# Mutating a minibinder against a YCII-related domain-containing protein

Our target is a YCII-related domain-containing protein.

Target sequence: MRYLLMIYNCERAEPSDPGFAEALARVNAFADELRRRAVLVAGDPVQDVHTATTVAVRDGRTLITDGPFVETHEHLGGYYVLDCRDLDEALELAARCPLAETGTIEVRPLAHVPGVDHSPAGAV

Starting binder: SPGLTEEERERKKAEYIAVLEQFKSYANNMMSPNHSPELMEEVIEAAKALVRDPESGEARRRFNEALEAYRRNASPELADFLRRLMEHILASLQ

Predicted starting complex, target first:
Amino acid sequence: MRYLLMIYNCERAEPSDPGFAEALARVNAFADELRRRAVLVAGDPVQDVHTATTVAVRDGRTLITDGPFVETHEHLGGYYVLDCRDLDEALELAARCPLAETGTIEVRPLAHVPGVDHSPAGAV
Amino acid sequence: SPGLTEEERERKKAEYIAVLEQFKSYANNMMSPNHSPELMEEVIEAAKALVRDPESGEARRRFNEALEAYRRNASPELADFLRRLMEHILASLQ
Repeated sequence: MRYLLMIYNCERAEPSDPGFAEALARVNAFADELRRRAVLVAGDPVQDVHTATTVAVRDGRTLITDGPFVETHEHLGGYYVLDCRDLDEALELAARCPLAETGTIEVRPLAHVPGVDHSPAGAV
Repeated sequence: SPGLTEEERERKKAEYIAVLEQFKSYANNMMSPNHSPELMEEVIEAAKALVRDPESGEARRRFNEALEAYRRNASPELADFLRRLMEHILASLQ
């Protein structure tokens, strides 16, 4: 079963931070665990919230607005898609993610939508 | 160099070479469809050579060429991050 892990308000280590090397090593160790369990489907950090653009279509008109849709203190910093046995495994892995210590991870099962290709290789 | 003993500078070089290896692992773990492990290997080897000899114009040219090749053919975002990392490393070795 596939789970979306949304990582909010994570403090990404910058190269000048004294803990940068350790932070990088911990993220690599977590990625190695995901690969060892063969659960990693997708995952990437996203750029800072100031790079966001919001798009909507209303009455046939495309509306483009700078910034995130929801203006809040909680900003998306990255995501994973994991193919886990069950929710308990997804929660275990979320708790082991180094970014759960500096931020918060929301875990949500992916929906199966009839007539939609859910394959990552088939996505357009 | 002023401000660092030779022993301190060599220790920092070794530490930063290890950080560059960790950055390579981080980049190779990303799911980017355009990521090139081969280009990442070259830019990291060029970066390590520059860390070993920061005053070398040859090493700097090799790094800049490898970084630009990675940027054009793989990930501009990772290339920009590595550039900032190298700027920090080189400043810290002065």

All the structures and binding effects here are computed, and would need experiments to confirm them.

## Q22N

We begin with Q22N, which ranks far worse than the starting design, our initial template. Gln22, on the binder's first helix, lies against target Leu24 and Ala25 and makes a backbone hydrogen bond with Asn28. Asparagine keeps the amide but is one methylene shorter, and the variant cannot be placed reliably on the target. The extra reach probably matters.

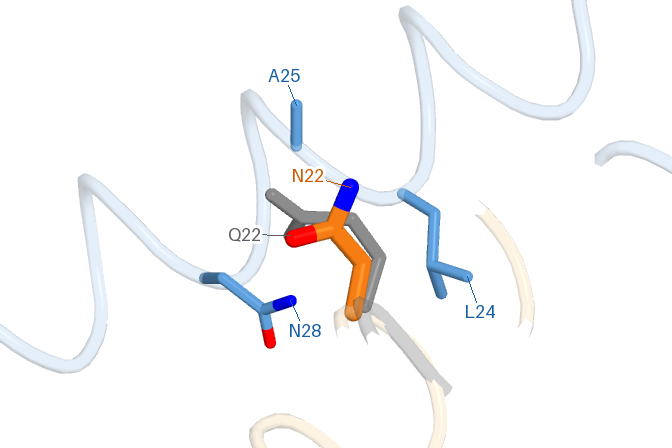
Q22N overlaid on the template's pose, with the old side chain in gray, the new one in orange, and target Leu24, Ala25 and Asn28 in blue. Here and below, any dashes link polar atoms that lie close in one sampled model; the text counts only contacts that most of the models share.

## F81Q/H88G

With F81Q/H88G, predicted binding is greatly reduced. In the template's fourth helix, Phe81 covers target Pro15 and Phe20, while His88 touches Pro15 and Ser16 and hydrogen-bonds to the proline's backbone. Glutamine is polar, and glycine has no side chain and tends to loosen helices. Either could explain why no dependable pose emerges.

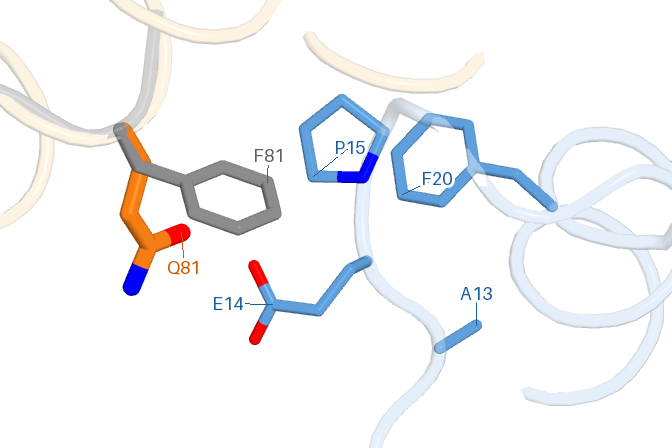
F81Q on the template's pose, with target Glu14, Pro15 and Phe20.

## A46F/F81M

A46F/F81M ranks about level with the template. Position 46, on the binder's second helix, has no lasting target contact as either residue. Met81 only grazes target Pro15 and Phe20, and binder Glu77 loses its hydrogen bond to target Gln47. A flexible hydrophobe may suffice at 81, though we see it only alongside A46F.

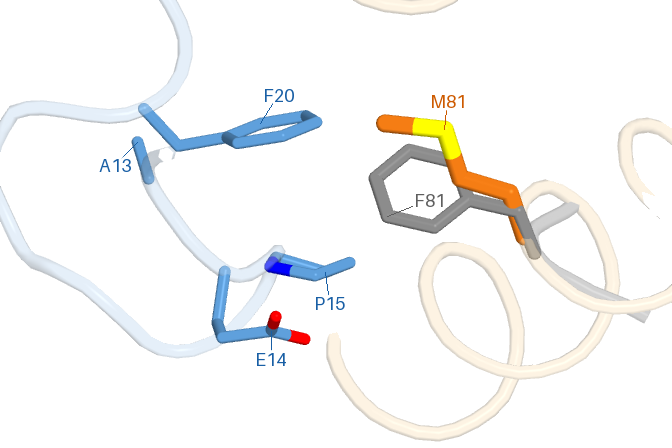
F81M with target Glu14, Pro15 and Phe20.

## F23W/R84H

Next comes F23W/R84H, and it ranks much worse. Phe23, on the binder's first helix, just brushes target Leu24, while Arg84, on the fourth, forms a salt bridge with target Glu14. The variant's pose is uncertain. Histidine, shorter and mostly neutral, is unlikely to preserve that bridge, but tryptophan's bulk could also be responsible.

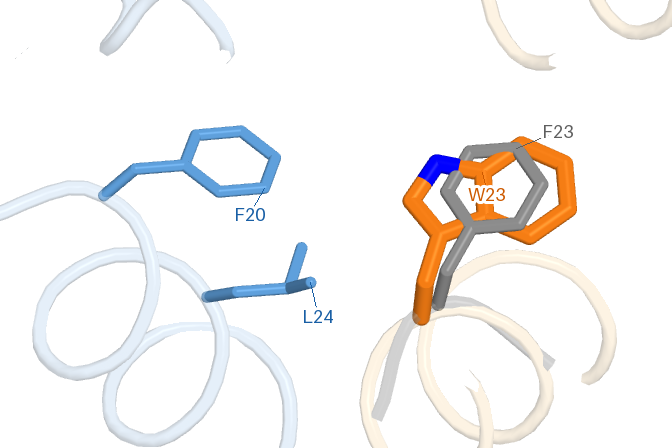
F23W laid onto the template's pose, with target Phe20 and Leu24.

## Y26F

Y26F leaves predicted binding essentially unchanged. On the binder's first helix, Phe26 does what the tyrosine does: it rests on target Leu24 and Val27 and keeps the backbone hydrogen bond with Asn28. The hydroxyl appears dispensable, as we might expect against such nonpolar partners.

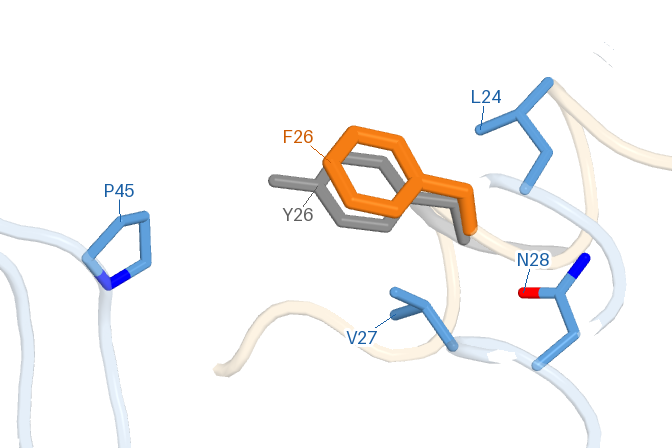
Y26F with target Leu24, Val27 and Asn28.

## S32E

For S32E, predicted binding is sharply reduced. Ser32 sits in the loop after the binder's first helix, at the edge of target Asp44. Glutamate would bring a larger, negatively charged side chain toward that carboxylate. Crowding or repulsion is plausible, although we have no trustworthy pose to check.

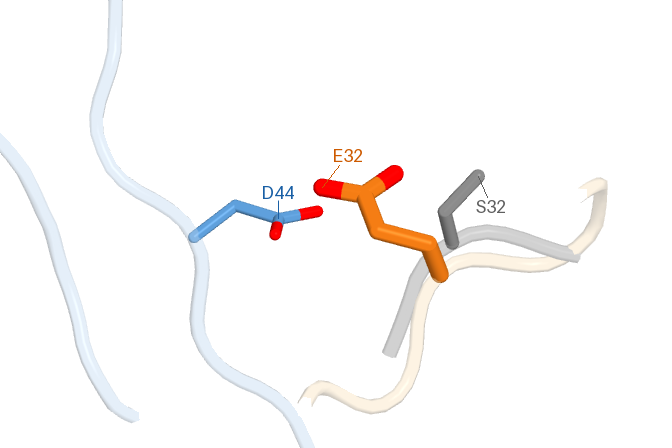
S32E on the template's pose, with target Asp44.

## S32G

At the same position, S32G ranks about the same as the template. Gly32 replaces serine's faint contact with a backbone hydrogen bond to target Asp44, while the bond between binder Glu77 and target Gln47 disappears. Small, uncharged residues seem acceptable here.

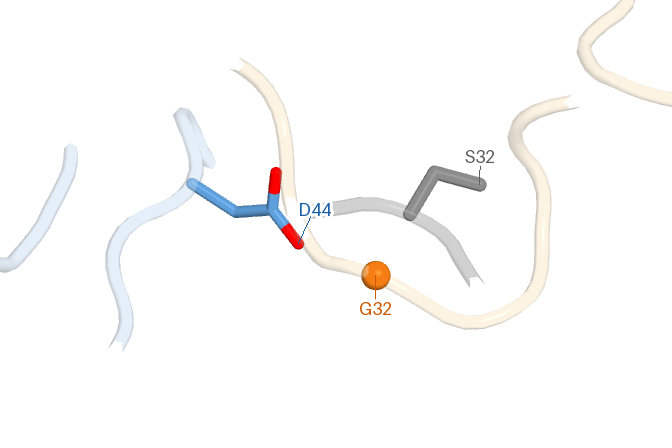
S32G with target Asp44.

## Y26S/L85W

The Y26S/L85W variant ranks far worse. Serine removes the binder ring that covers target Leu24 and Val27. Tryptophan adds bulk on the fourth helix, where Leu85 fits against target Pro15 and Phe20. One hydrophobic patch may be underfilled and the other overfilled, but the pose is unresolved and we cannot separate the two effects.

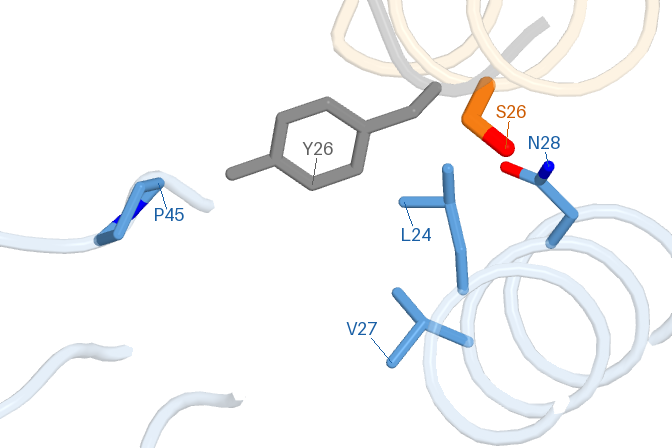
Y26S overlaid on the template's pose, with target Leu24, Val27 and Asn28.

## M30G

M30G makes no real difference to the ranking. Met30, in the binder's loop, leans on target Pro45, whereas glycine keeps no regular contact. Binder Glu77 also loses its hydrogen bond to target Gln47. Apparently the interface depends little on either interaction.

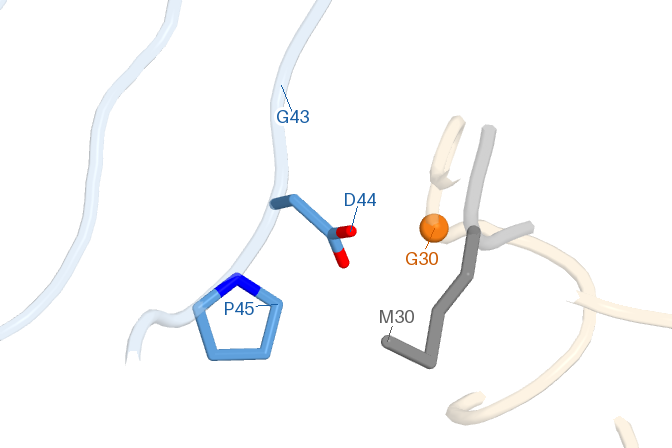
M30G with target Gly43, Asp44 and Pro45.

## Y26R

Predicted binding is strongly reduced by Y26R, and the binder finds no convincing pose. Arginine would put a flexible, charged side chain where tyrosine meets target Leu24 and Val27. Since phenylalanine is tolerated, this position probably needs a nonpolar face such as an aromatic ring.

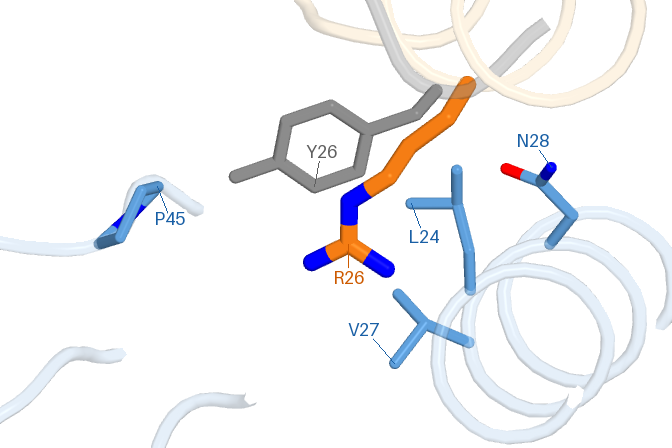
Y26R on the template's pose, with target Leu24, Val27 and Asn28.

## V19A

V19A ranks worse than the template. Val19, on the binder's first helix, contacts target Phe20, but alanine merely skims Ala21 and Leu24. Binder Phe23 settles against target Leu24, and Glu77 loses its hydrogen bond to target Gln47. The likely cost is losing valine's hydrophobic fit against Phe20.

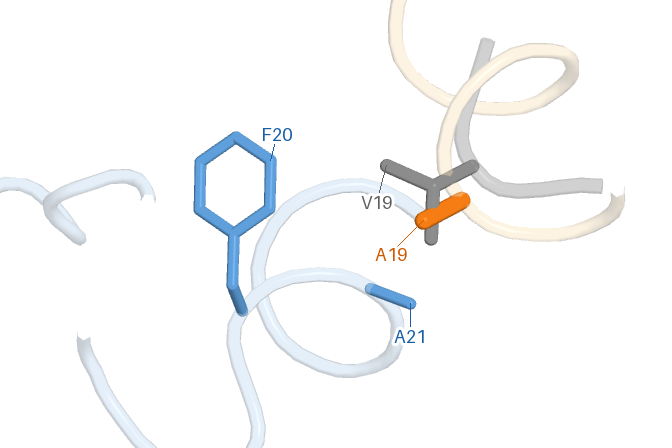
V19A with target Phe20 and Ala21.

## V19Y/Y26F

V19Y/Y26F ranks much worse, with no reliable pose. Because Y26F alone is neutral and keeps its contacts with target Leu24 and Val27, suspicion falls on binder Tyr19. The space beside target Phe20 may suit valine, with alanine too small and tyrosine too large.

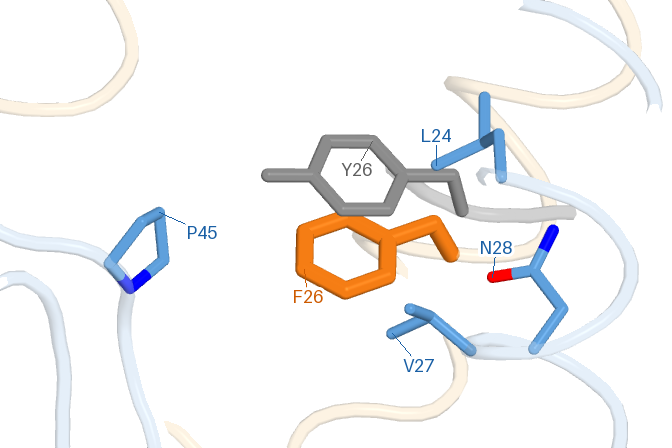
Y26F from the double variant, with target Leu24, Val27 and Asn28.

## M30F

With M30F, predicted binding is about unchanged. The new ring in the binder's loop only glances off target Asp44 and Pro45, where methionine lies against the proline. Glycine and phenylalanine are both tolerated, so size seems to matter little here.

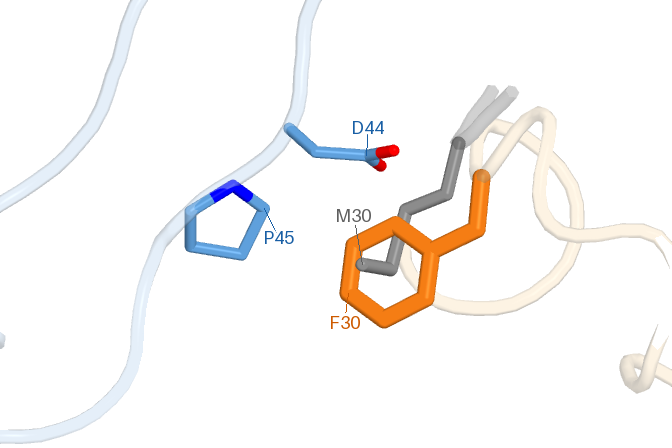
M30F with target Asp44 and Pro45.

## M30Q/M31F

Now M30Q/M31F, which ranks better and becomes the template. In the binder's loop, Gln30 retains methionine's contact with target Pro45. Met31 touches only target Ala42, but Phe31 spreads across Leu40, Val41, Ala42 and Gly43 and adds a backbone hydrogen bond with Asp44.

A flat ring should suit this stretch, where small alanine and glycine side chains leave room to approach the strand. That makes Phe31 a plausible source of the gain, although neither mutation is tested alone.

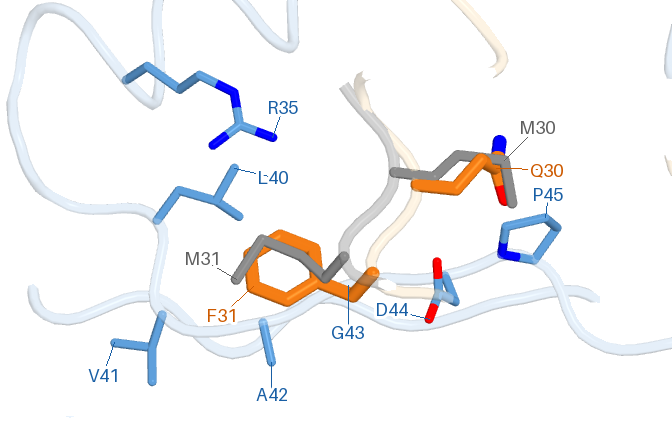
M30Q/M31F with the target segment from Leu40 to Pro45.

## H88D

Against this new template, H88D greatly reduces predicted binding, and the pose becomes doubtful. Binder His88 lies against target Pro15 and Ser16 and hydrogen-bonds to the proline's backbone. Aspartate lacks the ring and cannot normally donate a hydrogen bond to a carbonyl, either of which could account for the loss.

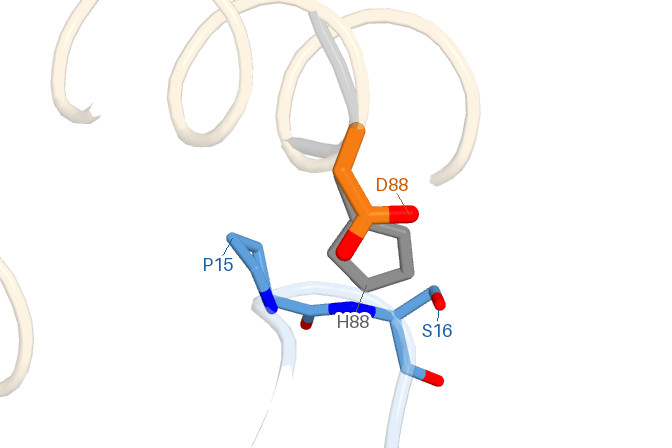
H88D on the template's pose, with target Pro15 and Ser16.

## S32L

S32L ranks worse. Like serine, leucine in the binder's loop hardly reaches target Asp44, and binder Glu77 no longer rests against target Gln47. These contacts do not clearly explain the drop. Alongside glutamate and glycine, though, leucine suggests that position 32 prefers to stay small.

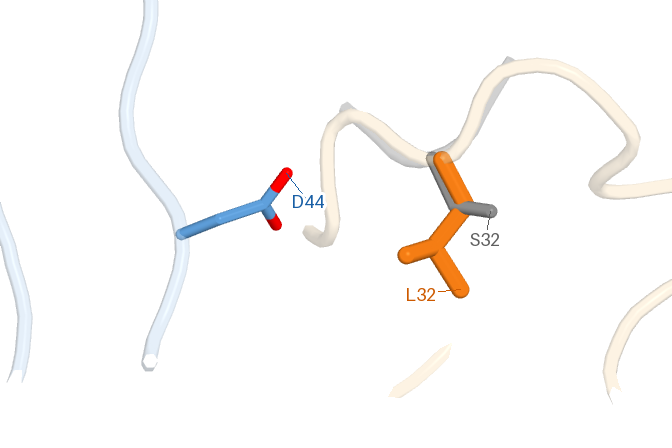
S32L with target Asp44.

## S25H

With S25H, predicted binding is improved, and we carry the mutation into the template. Ser25, on the binder's first helix, scarcely meets target Asn28. Histidine reaches farther, lying against Asn28 and Asp32 and hydrogen-bonding to the aspartate. A polar ring seems well matched to this polar part of the target helix, apparently outweighing the lost contact between binder Asn29 and target Ala31.

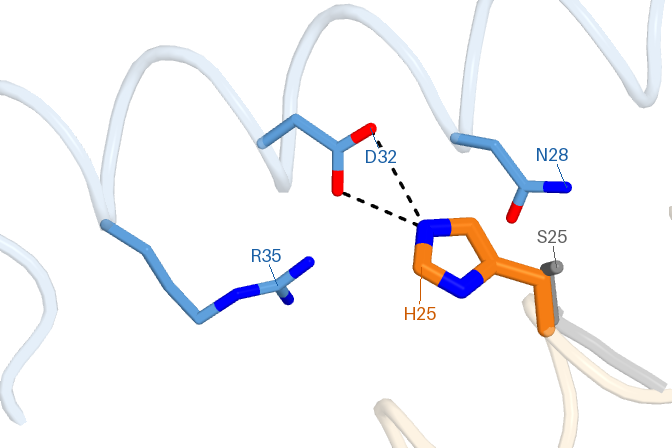
S25H with target Asn28, Asp32 and Arg35.

## E77Q

E77Q ranks about the same as the template. On the binder's fourth helix, glutamine keeps glutamate's contact with target Gln47 but drops the hydrogen bond. Neither that bond nor the negative charge appears essential.

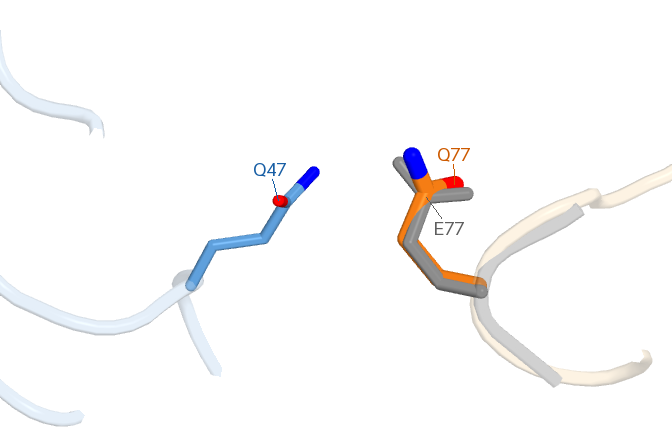
E77Q with target Gln47.

## E77W

E77W improves predicted binding and joins the template. Binder Trp77 also gives up the hydrogen bond, but it lies against both target Gln47 and Pro45. Aromatic rings often pair well with proline, and this broader contact probably supplies what glutamine does not.

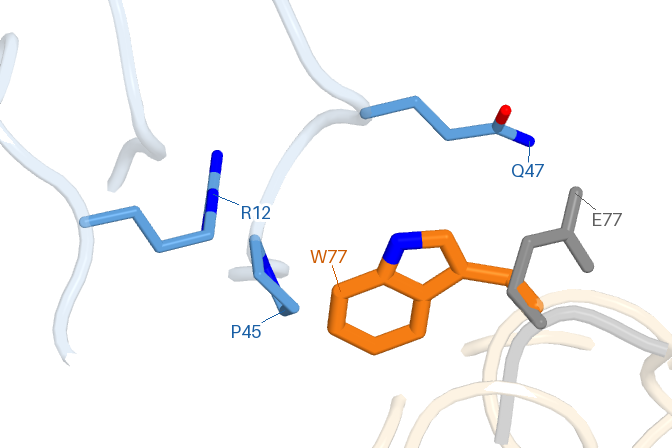
E77W with target Arg12, Pro45 and Gln47.

## What this target wants

The best design carries S25H/M30Q/M31F/E77W. It ranks far better than the start, and its interface is predicted with confidence.

Final binder: SPGLTEEERERKKAEYIAVLEQFKHYANNQFSPNHSPELMEEVIEAAKALVRDPESGEARRRFNEALEAYRRNASPWLADFLRRLMEHILASLQ

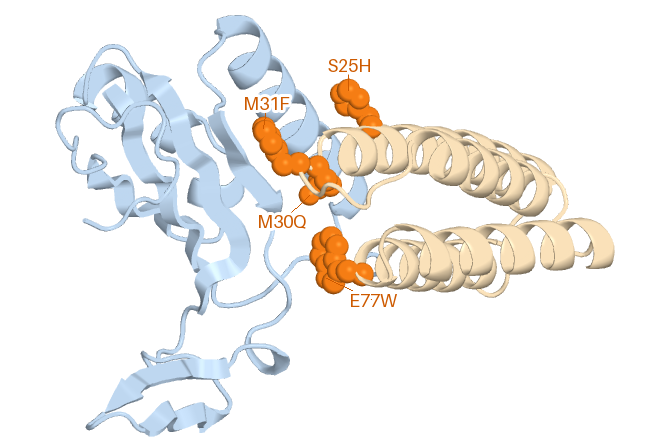
The final complex, with the target in pale blue, the binder in pale orange and the mutated side chains as orange spheres.

On the binder's first helix, the predictions favor Gln22 against target Leu24, Ala25 and Asn28, and an aromatic ring at 26 over Leu24 and Val27. They also favor His25, a hydrogen-bonding partner for target Asp32, while binder Asn29 keeps a backbone hydrogen bond with target Arg35. Valine is preferred at 19, although it is not among the final design's main contacts.

In the binder's loop, they favor Phe31 along target Leu40 to Gly43, tested only with Gln30. Position 30 is permissive, while 32 does best with serine or glycine.

On the fourth helix, they favor Trp77 against target Pro45 and Gln47, and keeping His88 against Pro15 and Ser16. The binder also retains hydrophobic Phe81 and Leu85 over target Pro15 and Phe20, and positively charged Arg84 opposite Glu14, though these are probed only in double variants.

The predictions argue against shortening binder residue 19 or 22, putting arginine at 26 or aspartate at 88, and enlarging 32 to leucine or glutamate. Tyrosine at 19 is probably best avoided too. The modelled gains come where the existing hydrophobic contacts are preserved and new rings reach more of the target's surface.